# Changes to a minibinder against glycerophosphodiester phosphodiesterase

The target is glycerophosphodiester phosphodiesterase from Lactobacillaceae.

Target sequence: MKEVMNLTFKIFGHRGYPVRFPENSLEGFRYVATHGIYGAETDVQRTKDEQLVIMHDEWIDRTTNGRGMIKDYTLEELREFRLANGEPIPTLAEFLAVFVDTDIQIDIEFKTSFNRYLGIEAQTQRMVERAGLAQQTLYCSFNPDSLLEIHNIAPQMERALLVELPELPDWGRIHGIVDSLHTHQYLPDIQIPQRIWSVDDPKQMRAQLHLPYVDGLITNRFELAKDMVEREERLMRDV

Starting binder sequence: MTFTKEDIREFLKENGYFMDEEELEYAYSLLYNYRFAEEFAEIFLKRYPDSKVPKEVLVEMARKFRKYLR

Predicted starting complex, target first:
Amino acid sequence: MKEVMNLTFKIFGHRGYPVRFPENSLEGFRYVATHGIYGAETDVQRTKDEQLVIMHDEWIDRTTNGRGMIKDYTLEELREFRLANGEPIPTLAEFLAVFVDTDIQIDIEFKTSFNRYLGIEAQTQRMVERAGLAQQTLYCSFNPDSLLEIHNIAPQMERALLVELPELPDWGRIHGIVDSLHTHQYLPDIQIPQRIWSVDDPKQMRAQLHLPYVDGLITNRFELAKDMVEREERLMRDV
Amino acid sequence: MTFTKEDIREFLKENGYFMDEEELEYAYSLLYNYRFAEEFAEIFLKRYPDSKVPKEVLVEMARKFRKYLR
């Protein structure tokens, strides 16, 4: 067995910590911020009056007491609805504020495959820069055009292609500007960093630790993942 | 590789079913976000419990259009 003395494995809290708190809630993100994992993952959408908010779905129906599409509400209207813990839908600014003065990485997904949200990439980047968080932010998307847009406006930012299936859409066009994959399935022939999503089973978590090019995972169960990684690191040192 | 709301409408029509525009928009968005057919069907029916489209038809719809994701 080869000894790996300084193995670093990147755990991202998927939408914060949804097994314990409402997904994409400030409560969940604050919990991540105080419990010391590598990063937090979130999803950005845009309101009718072009304000950035945090939510996975284009509709508010699944996670709030309201109905309808985010893009059809002004921010003021949208803030009347409540998540399961009584919080309003967070703004991007409120999300960013949680991580100011931390070293926690922020993974922001552009939800631009269904609603394009023209200009959302530049708008998001400006808010990240104003918050002082650019050095600890990466972007991901299923939409290659959003990654190209970030490359054009802020080429220093890490760009991850989100992949569900083994086929890599547009790969010939975009591989030169993609820094990492956030992939549902391990892709053994791809030689850039890979992070597997969503990995919530402890046996599957352990399986990822030794795969070539896999340097992290995105999980709904970050405390379990943290304990598992710490345990594995101790075993490797004691050999 | 894409599909449209009209592709969904045609699938439903071929199976003897119909969705109004609001239902169709929601179903279309869910297919982009939820790739497991049973999960799609359960989420849709939670929002529209009185839907005339049977769960098994929703599952078949999700399986049919899964290959067009991204």

All structures and binding effects described here are computed predictions, and none has been measured.

1. The variant p.Tyr32Gln/p.Arg35Asn underperforms the starting design in silico. It replaces an aromatic ring in the binder's helix 2 and a positive charge in the following loop with neutral amides. Neither design is placed reliably on the target, so contacts cannot explain the difference. The starting design remains the incumbent, the best design so far and the one on which the next changes are made.

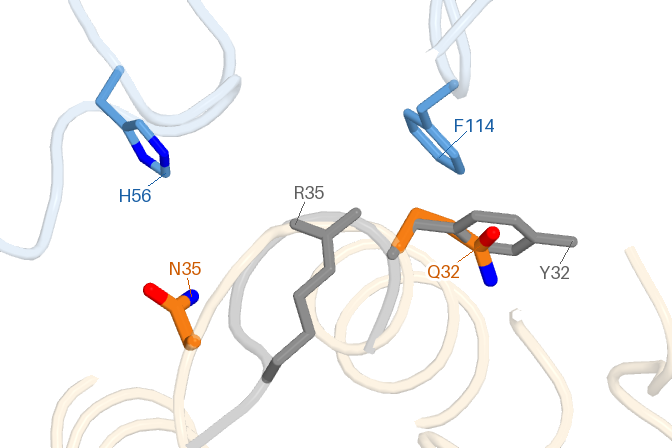
The changes p.Tyr32Gln/p.Arg35Asn with target His56 and Phe114, the old binder laid onto the new pose, showing old side chains in gray, new ones in orange and target residues in blue. Only one of the repeated predictions is pictured each time, with dashes for its possible hydrogen bonds; the text counts only contacts that most of the models share.

2. The pair p.Ser29Asn/p.Arg70Glu is expected to hurt binding. One change enlarges a small polar side chain in helix 2, and the other reverses the charge of the binder's last side chain. The binding geometry is still too uncertain to support an explanation, and both are dropped.

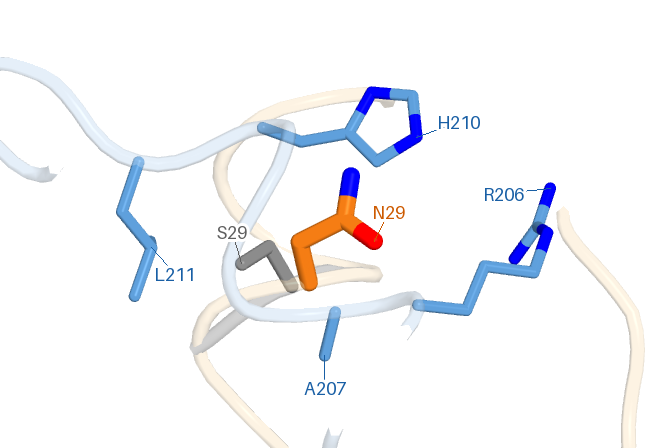
The change p.Ser29Asn with target Arg206, Ala207, His210 and Leu211, the old binder laid onto the new pose.

3. Combining p.Tyr26Arg/p.Asn33Ile/p.Arg35Gly is predicted to impair binding. Helix 2 gains a positive charge and a branched hydrophobic group, while the loop after it loses a long charged side chain. Without a dependable model of either complex, the cause stays open. The incumbent stands.

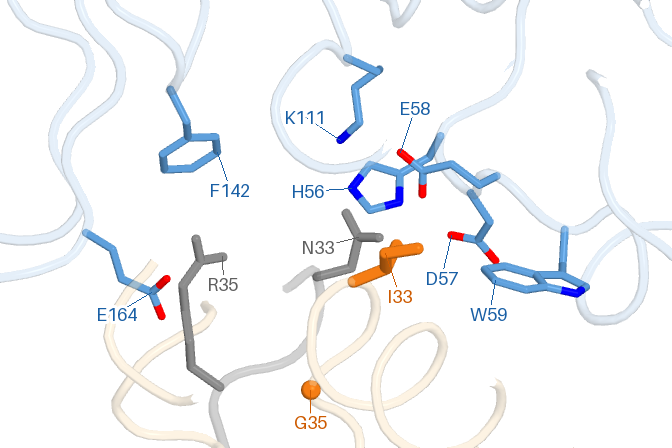
The changes p.Asn33Ile/p.Arg35Gly with target residues including His56, Glu58, Phe142 and Glu164.

4. With p.Phe36Ile/p.Arg70Gln, the binder outperforms the incumbent in silico, and it now adopts a well-defined position on the target. In the binder's loop, Ile36 rests against target His184 and Trp197, whose rings suit a compact hydrophobic partner. At the binder's tail, Gln70 lies against target Leu165 and Pro169. Either change could be responsible, and both carry forward in the new incumbent.

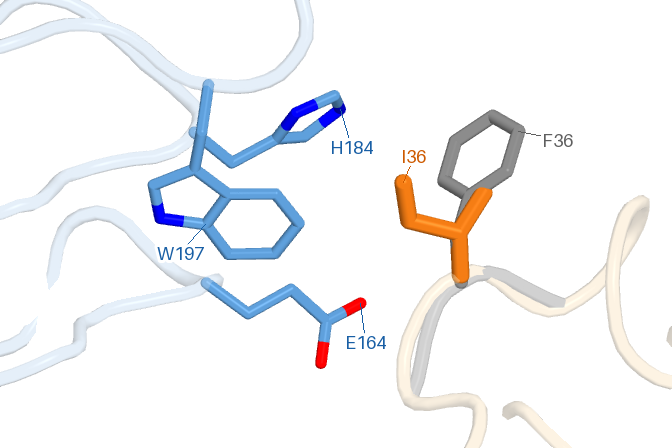
The change p.Phe36Ile with target Glu164, His184 and Trp197, the old binder laid onto the new pose.

5. The change p.Glu25Leu, in helix 2, leaves predicted binding about the same. Binder Glu25 already leans on target Trp59, and leucine keeps that contact while reaching target Met69. Elsewhere, binder Arg47 gains contact with target Asp61, but binder Ser29, Ile36 and Arg66 lose their packing against target Trp59, His184 and Glu164, respectively. The gains and losses may cancel. The incumbent keeps Glu25.

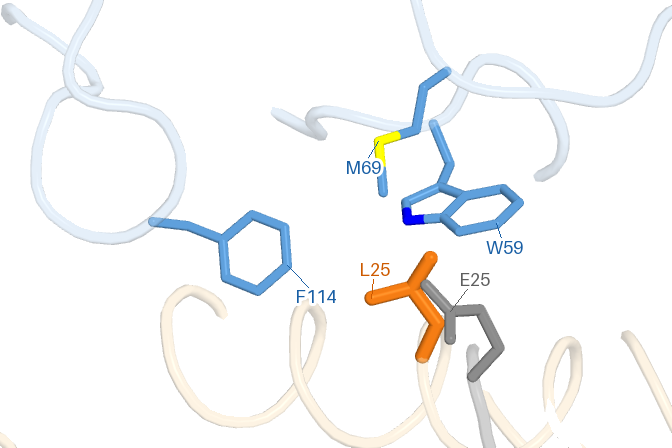
The change p.Glu25Leu with target Trp59, Met69 and Phe114.

6. At the end of helix 2, p.Asn33Asp is predicted to improve binding greatly. Binder Asn33 touches target His56 and hydrogen-bonds to target Glu58 and Lys111. Aspartate instead sits against target Asp57, hydrogen-bonds to the backbone of target Glu58, and uses its own backbone to bond with target His56. Binder Tyr26 and Ile36 also gain contacts with target Asp61 and Glu164, respectively. Charge alone would argue against an acid beside target Asp57 and Glu58, but a carboxylate is a good acceptor for a backbone NH, and the new arrangement plausibly outweighs the repulsion. Asp33 joins the incumbent.

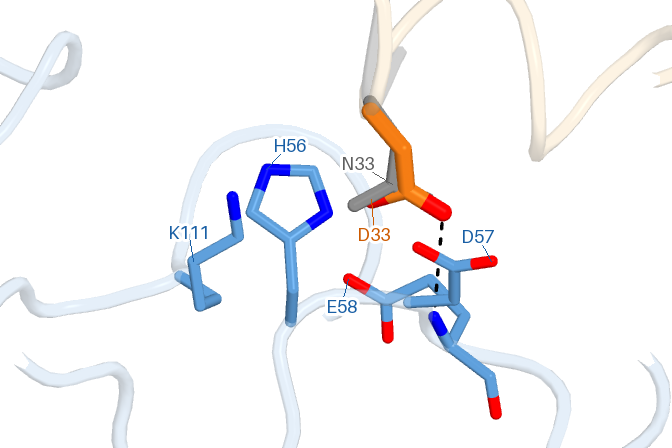
The change p.Asn33Asp with target His56, Asp57, Glu58 and Lys111.

7. The variant p.Leu30Arg/p.Arg47Lys underperforms the incumbent by a wide margin in silico and can no longer be placed reliably. In the incumbent, Leu30 of helix 2 only grazes target Asp57, while Arg47 of helix 3 forms a salt bridge with target Asp61 and lies against the like-charged target Arg67. Lysine keeps the charge but lacks arginine's flat, branched head, and arginine may fit poorly at position 30. These possibilities cannot be separated, and neither change is kept.

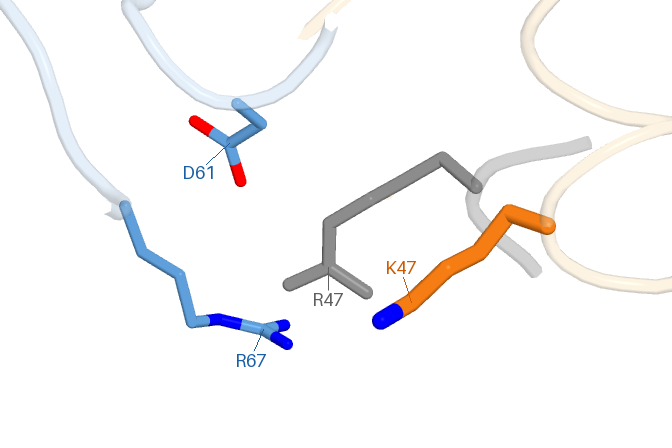
The change p.Arg47Lys with target Asp61 and Arg67.

8. Introducing p.Leu30Met/p.Gln70Tyr is expected to hurt binding severely. The incumbent's Gln70 hydrogen-bonds to the target backbone at Glu164 and Glu167 and touches target Leu165 and Pro169. A bulky tyrosine may be unable to reproduce the amide's bonds, although methionine at position 30 could also contribute. The variant's placement is too uncertain to decide, and it is set aside.

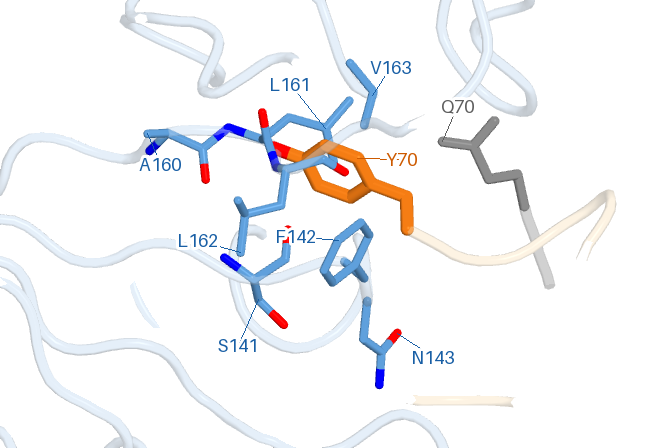
The change p.Gln70Tyr with target residues including Phe142, Asn143 and Leu162, the variant laid onto the earlier design's pose.

9. In the loop after helix 2, p.Tyr34Gly is predicted to impair binding sharply. Binder Tyr34 nestles against target His56 and Asp57 and hydrogen-bonds to both, as well as to target Arg62. With glycine, the binder has no dependable position. Because this change comes alone, it shows that the site matters to the prediction, probably through the side chain's packing and polar bonds, and perhaps also because glycine loosens the loop. The incumbent is unchanged.

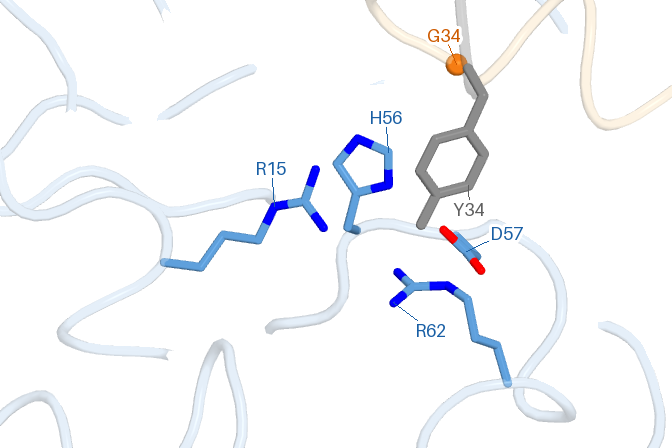
The change p.Tyr34Gly with target Arg15, His56, Asp57 and Arg62.

10. A binder carrying p.Glu25Asp/p.Tyr34Met greatly underperforms in silico, and its docking becomes uncertain. Methionine offers bulk but cannot replace the tyrosine's hydrogen bonds in the polar patch of target His56, Asp57 and Arg62. Aspartate, meanwhile, shortens the side chain that rests on target Trp59. Either loss might account for the result, and both changes are discarded.

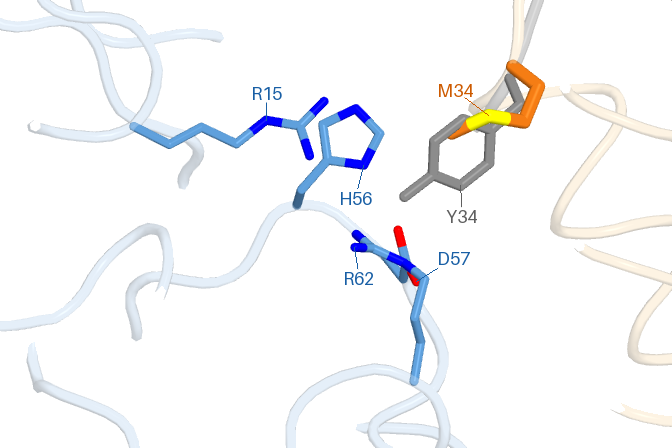
The change p.Tyr34Met with target Arg15, His56, Asp57 and Arg62.

11. Together, p.Glu25Asp/p.Ile36Gln/p.Arg47Asn are expected to hurt binding substantially. They shorten the binder's partner for target Trp59, make the residue facing target Glu164 and His184 polar, and remove the charge that pairs with target Asp61. No trustworthy arrangement of the complex emerges. With separate regions disturbed at once, no single change can be blamed, and the incumbent stays.

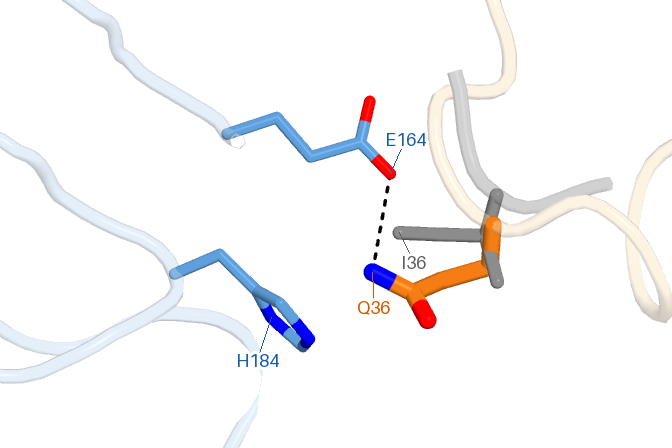
The change p.Ile36Gln with target Glu164 and His184.

12. The combination p.Glu25Leu/p.Gln70Met is predicted to impair binding greatly, leaving the binder's position unresolved. Methionine is similar in length to glutamine but lacks the amide that can bond to the target backbone at Glu164 and Glu167. Since p.Glu25Leu is about neutral in variant 5, suspicion falls on position 70, although that comparison involves an earlier incumbent. Neither change carries forward.

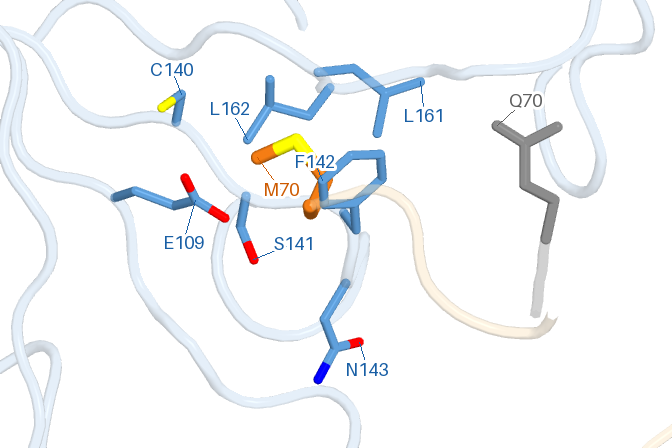
The change p.Gln70Met with target residues including Phe142, Asn143 and Leu162, the variant laid onto the earlier design's pose.

13. The variant p.Ser29Val/p.Tyr34His is expected to help binding. Binder Val29 gives up serine's hydrogen bond to target Trp59, keeps its contacts with target Glu58 and Phe114, and adds packing against target Trp59 and Met69, a largely hydrophobic setting that suits valine. Binder His34 keeps a ring against target His56 and Asp57, though of tyrosine's hydrogen-bond partners it retains only Asp57. New hydrogen bonds link the backbone of binder Tyr26 to target Trp59 and binder Arg35 to target Ser113, while binder Asp33 settles against target Glu58. The credit cannot be divided, and both changes enter the incumbent.

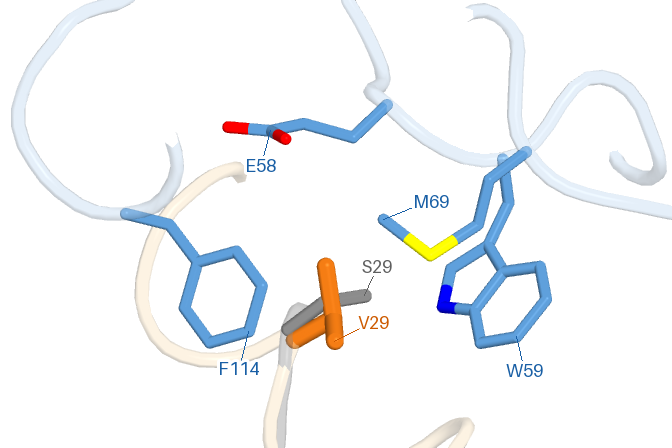
The change p.Ser29Val with target Glu58, Trp59, Met69 and Phe114.

14. On its own, p.Ile36Arg underperforms the incumbent heavily in silico. Binder Ile36 fits against target Glu164, His184 and Trp197, whereas arginine finds no lasting partner, even with that glutamate in the patch. Other contacts shift too: binder His34 picks up target Phe142 and Glu164, binder Asp33 loses its hold on target Asp57 and the Glu58 backbone, and binder Tyr26 loses its bond to target Trp59. This suggests that isoleucine helps keep the wider interface aligned. Ile36 stays.

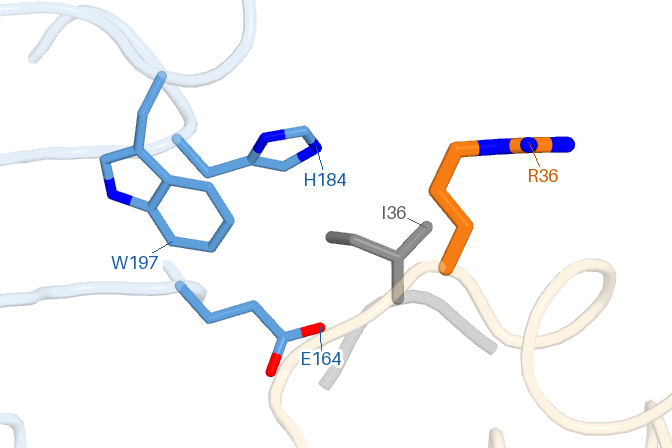
The change p.Ile36Arg with target Glu164, His184 and Trp197.

15. Restoring two starting residues with p.Asp33Asn/p.Gln70Arg is predicted to impair binding severely. Binder Asn33 still touches target Asp57 and bonds to target Glu58, but no longer to its backbone. Binder Arg70 abandons glutamine's bonds to the target backbone at Glu164, Leu165 and Glu167. It instead bonds through its own backbone to target Ser113 and forms a salt bridge with target Asp145, close to the like-charged target Arg173. Binder Tyr26 also loses its bond to target Trp59. The result fits the advantage of Asp33 in variant 6, though both changes may contribute, and neither is kept.

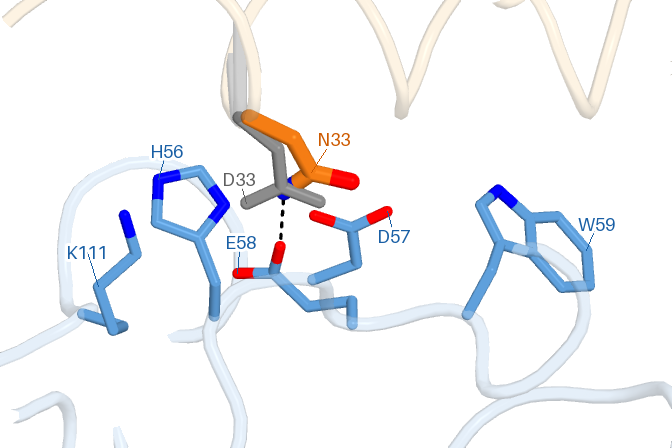
The change p.Asp33Asn with target His56, Asp57, Glu58, Trp59 and Lys111.

16. With p.Met1Pro/p.Leu30Thr/p.Ile43Val, the binder outperforms the incumbent in silico. Its first residue makes no persistent target contact before or after. Binder Leu30 brushes target Asp57 and Trp59, and threonine brushes only Trp59. In helix 3, Val43 rests on target Arg62 as isoleucine does. Elsewhere, binder His34 gains contact with target Arg62, and binder Gln70 loses its bond to the backbone of target Glu167. These small shifts do not clearly explain the gain. All three changes are kept.

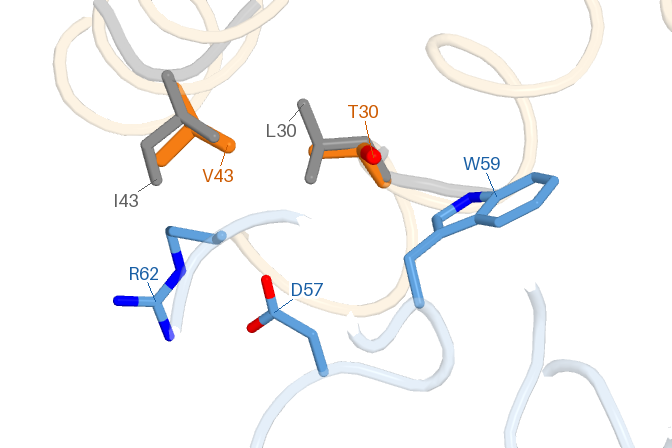
The changes p.Leu30Thr/p.Ile43Val with target Asp57, Trp59 and Arg62.

Variant 16 is the best design overall. It far outperforms the starting design in silico, has a confidently predicted interface, and carries p.Met1Pro/p.Ser29Val/p.Leu30Thr/p.Asn33Asp/p.Tyr34His/p.Phe36Ile/p.Ile43Val/p.Arg70Gln.

Final binder sequence: PTFTKEDIREFLKENGYFMDEEELEYAYVTLYDHRIAEEFAEVFLKRYPDSKVPKEVLVEMARKFRKYLQ

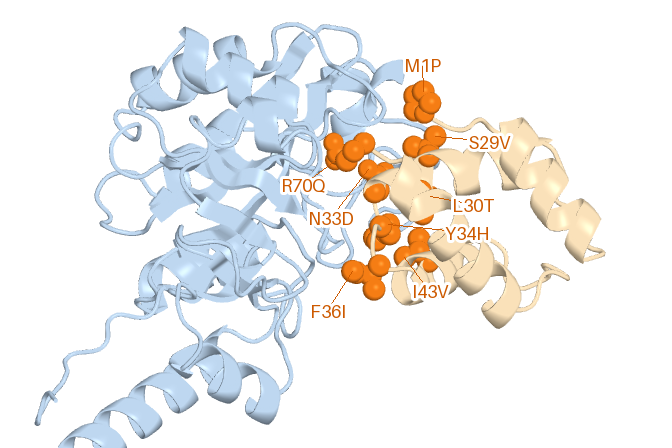
The whole final complex, with the target in pale blue, the binder in pale orange and the side chains that differ from the start as orange spheres.

The predictions favor an interface carried by the binder's helix 2 and the loop after it, with the clearest evidence at positions 33, 34 and 36. At position 33 they favor aspartate, which bonds to the backbone of target Glu58 despite the acidic surroundings. At position 34 they favor a ring that can hydrogen-bond, histidine or tyrosine, against target His56, Asp57 and Arg62. At position 36 they favor the compact, hydrophobic isoleucine against target His184 and Trp197.

Support for the surrounding positions comes from combined changes or modelled contacts alone. Binder Val29 fits among target Trp59, Met69 and Phe114, flanked by binder Glu25 and Tyr26 on the tryptophan and binder Tyr28 and Tyr32 on the phenylalanine. Binder Arg35 bonds to target Ser113, binder Val43 meets target Arg62, and binder Arg47 and Arg66 form salt bridges with target Asp61 and Glu164, respectively. Glutamine appears preferable at binder position 70, although it is never tested alone and is not among the final design's main contacts.

The predictions argue most directly against glycine at binder position 34, arginine at 36 and asparagine in place of Asp33. More tentatively, they disfavor methionine at 34, glutamine at 36, aspartate at 25, arginine or methionine at 30, and replacing Arg47 or Gln70. On this surface, they appear to favor close fit and well-placed hydrogen bonds over simple charge matching.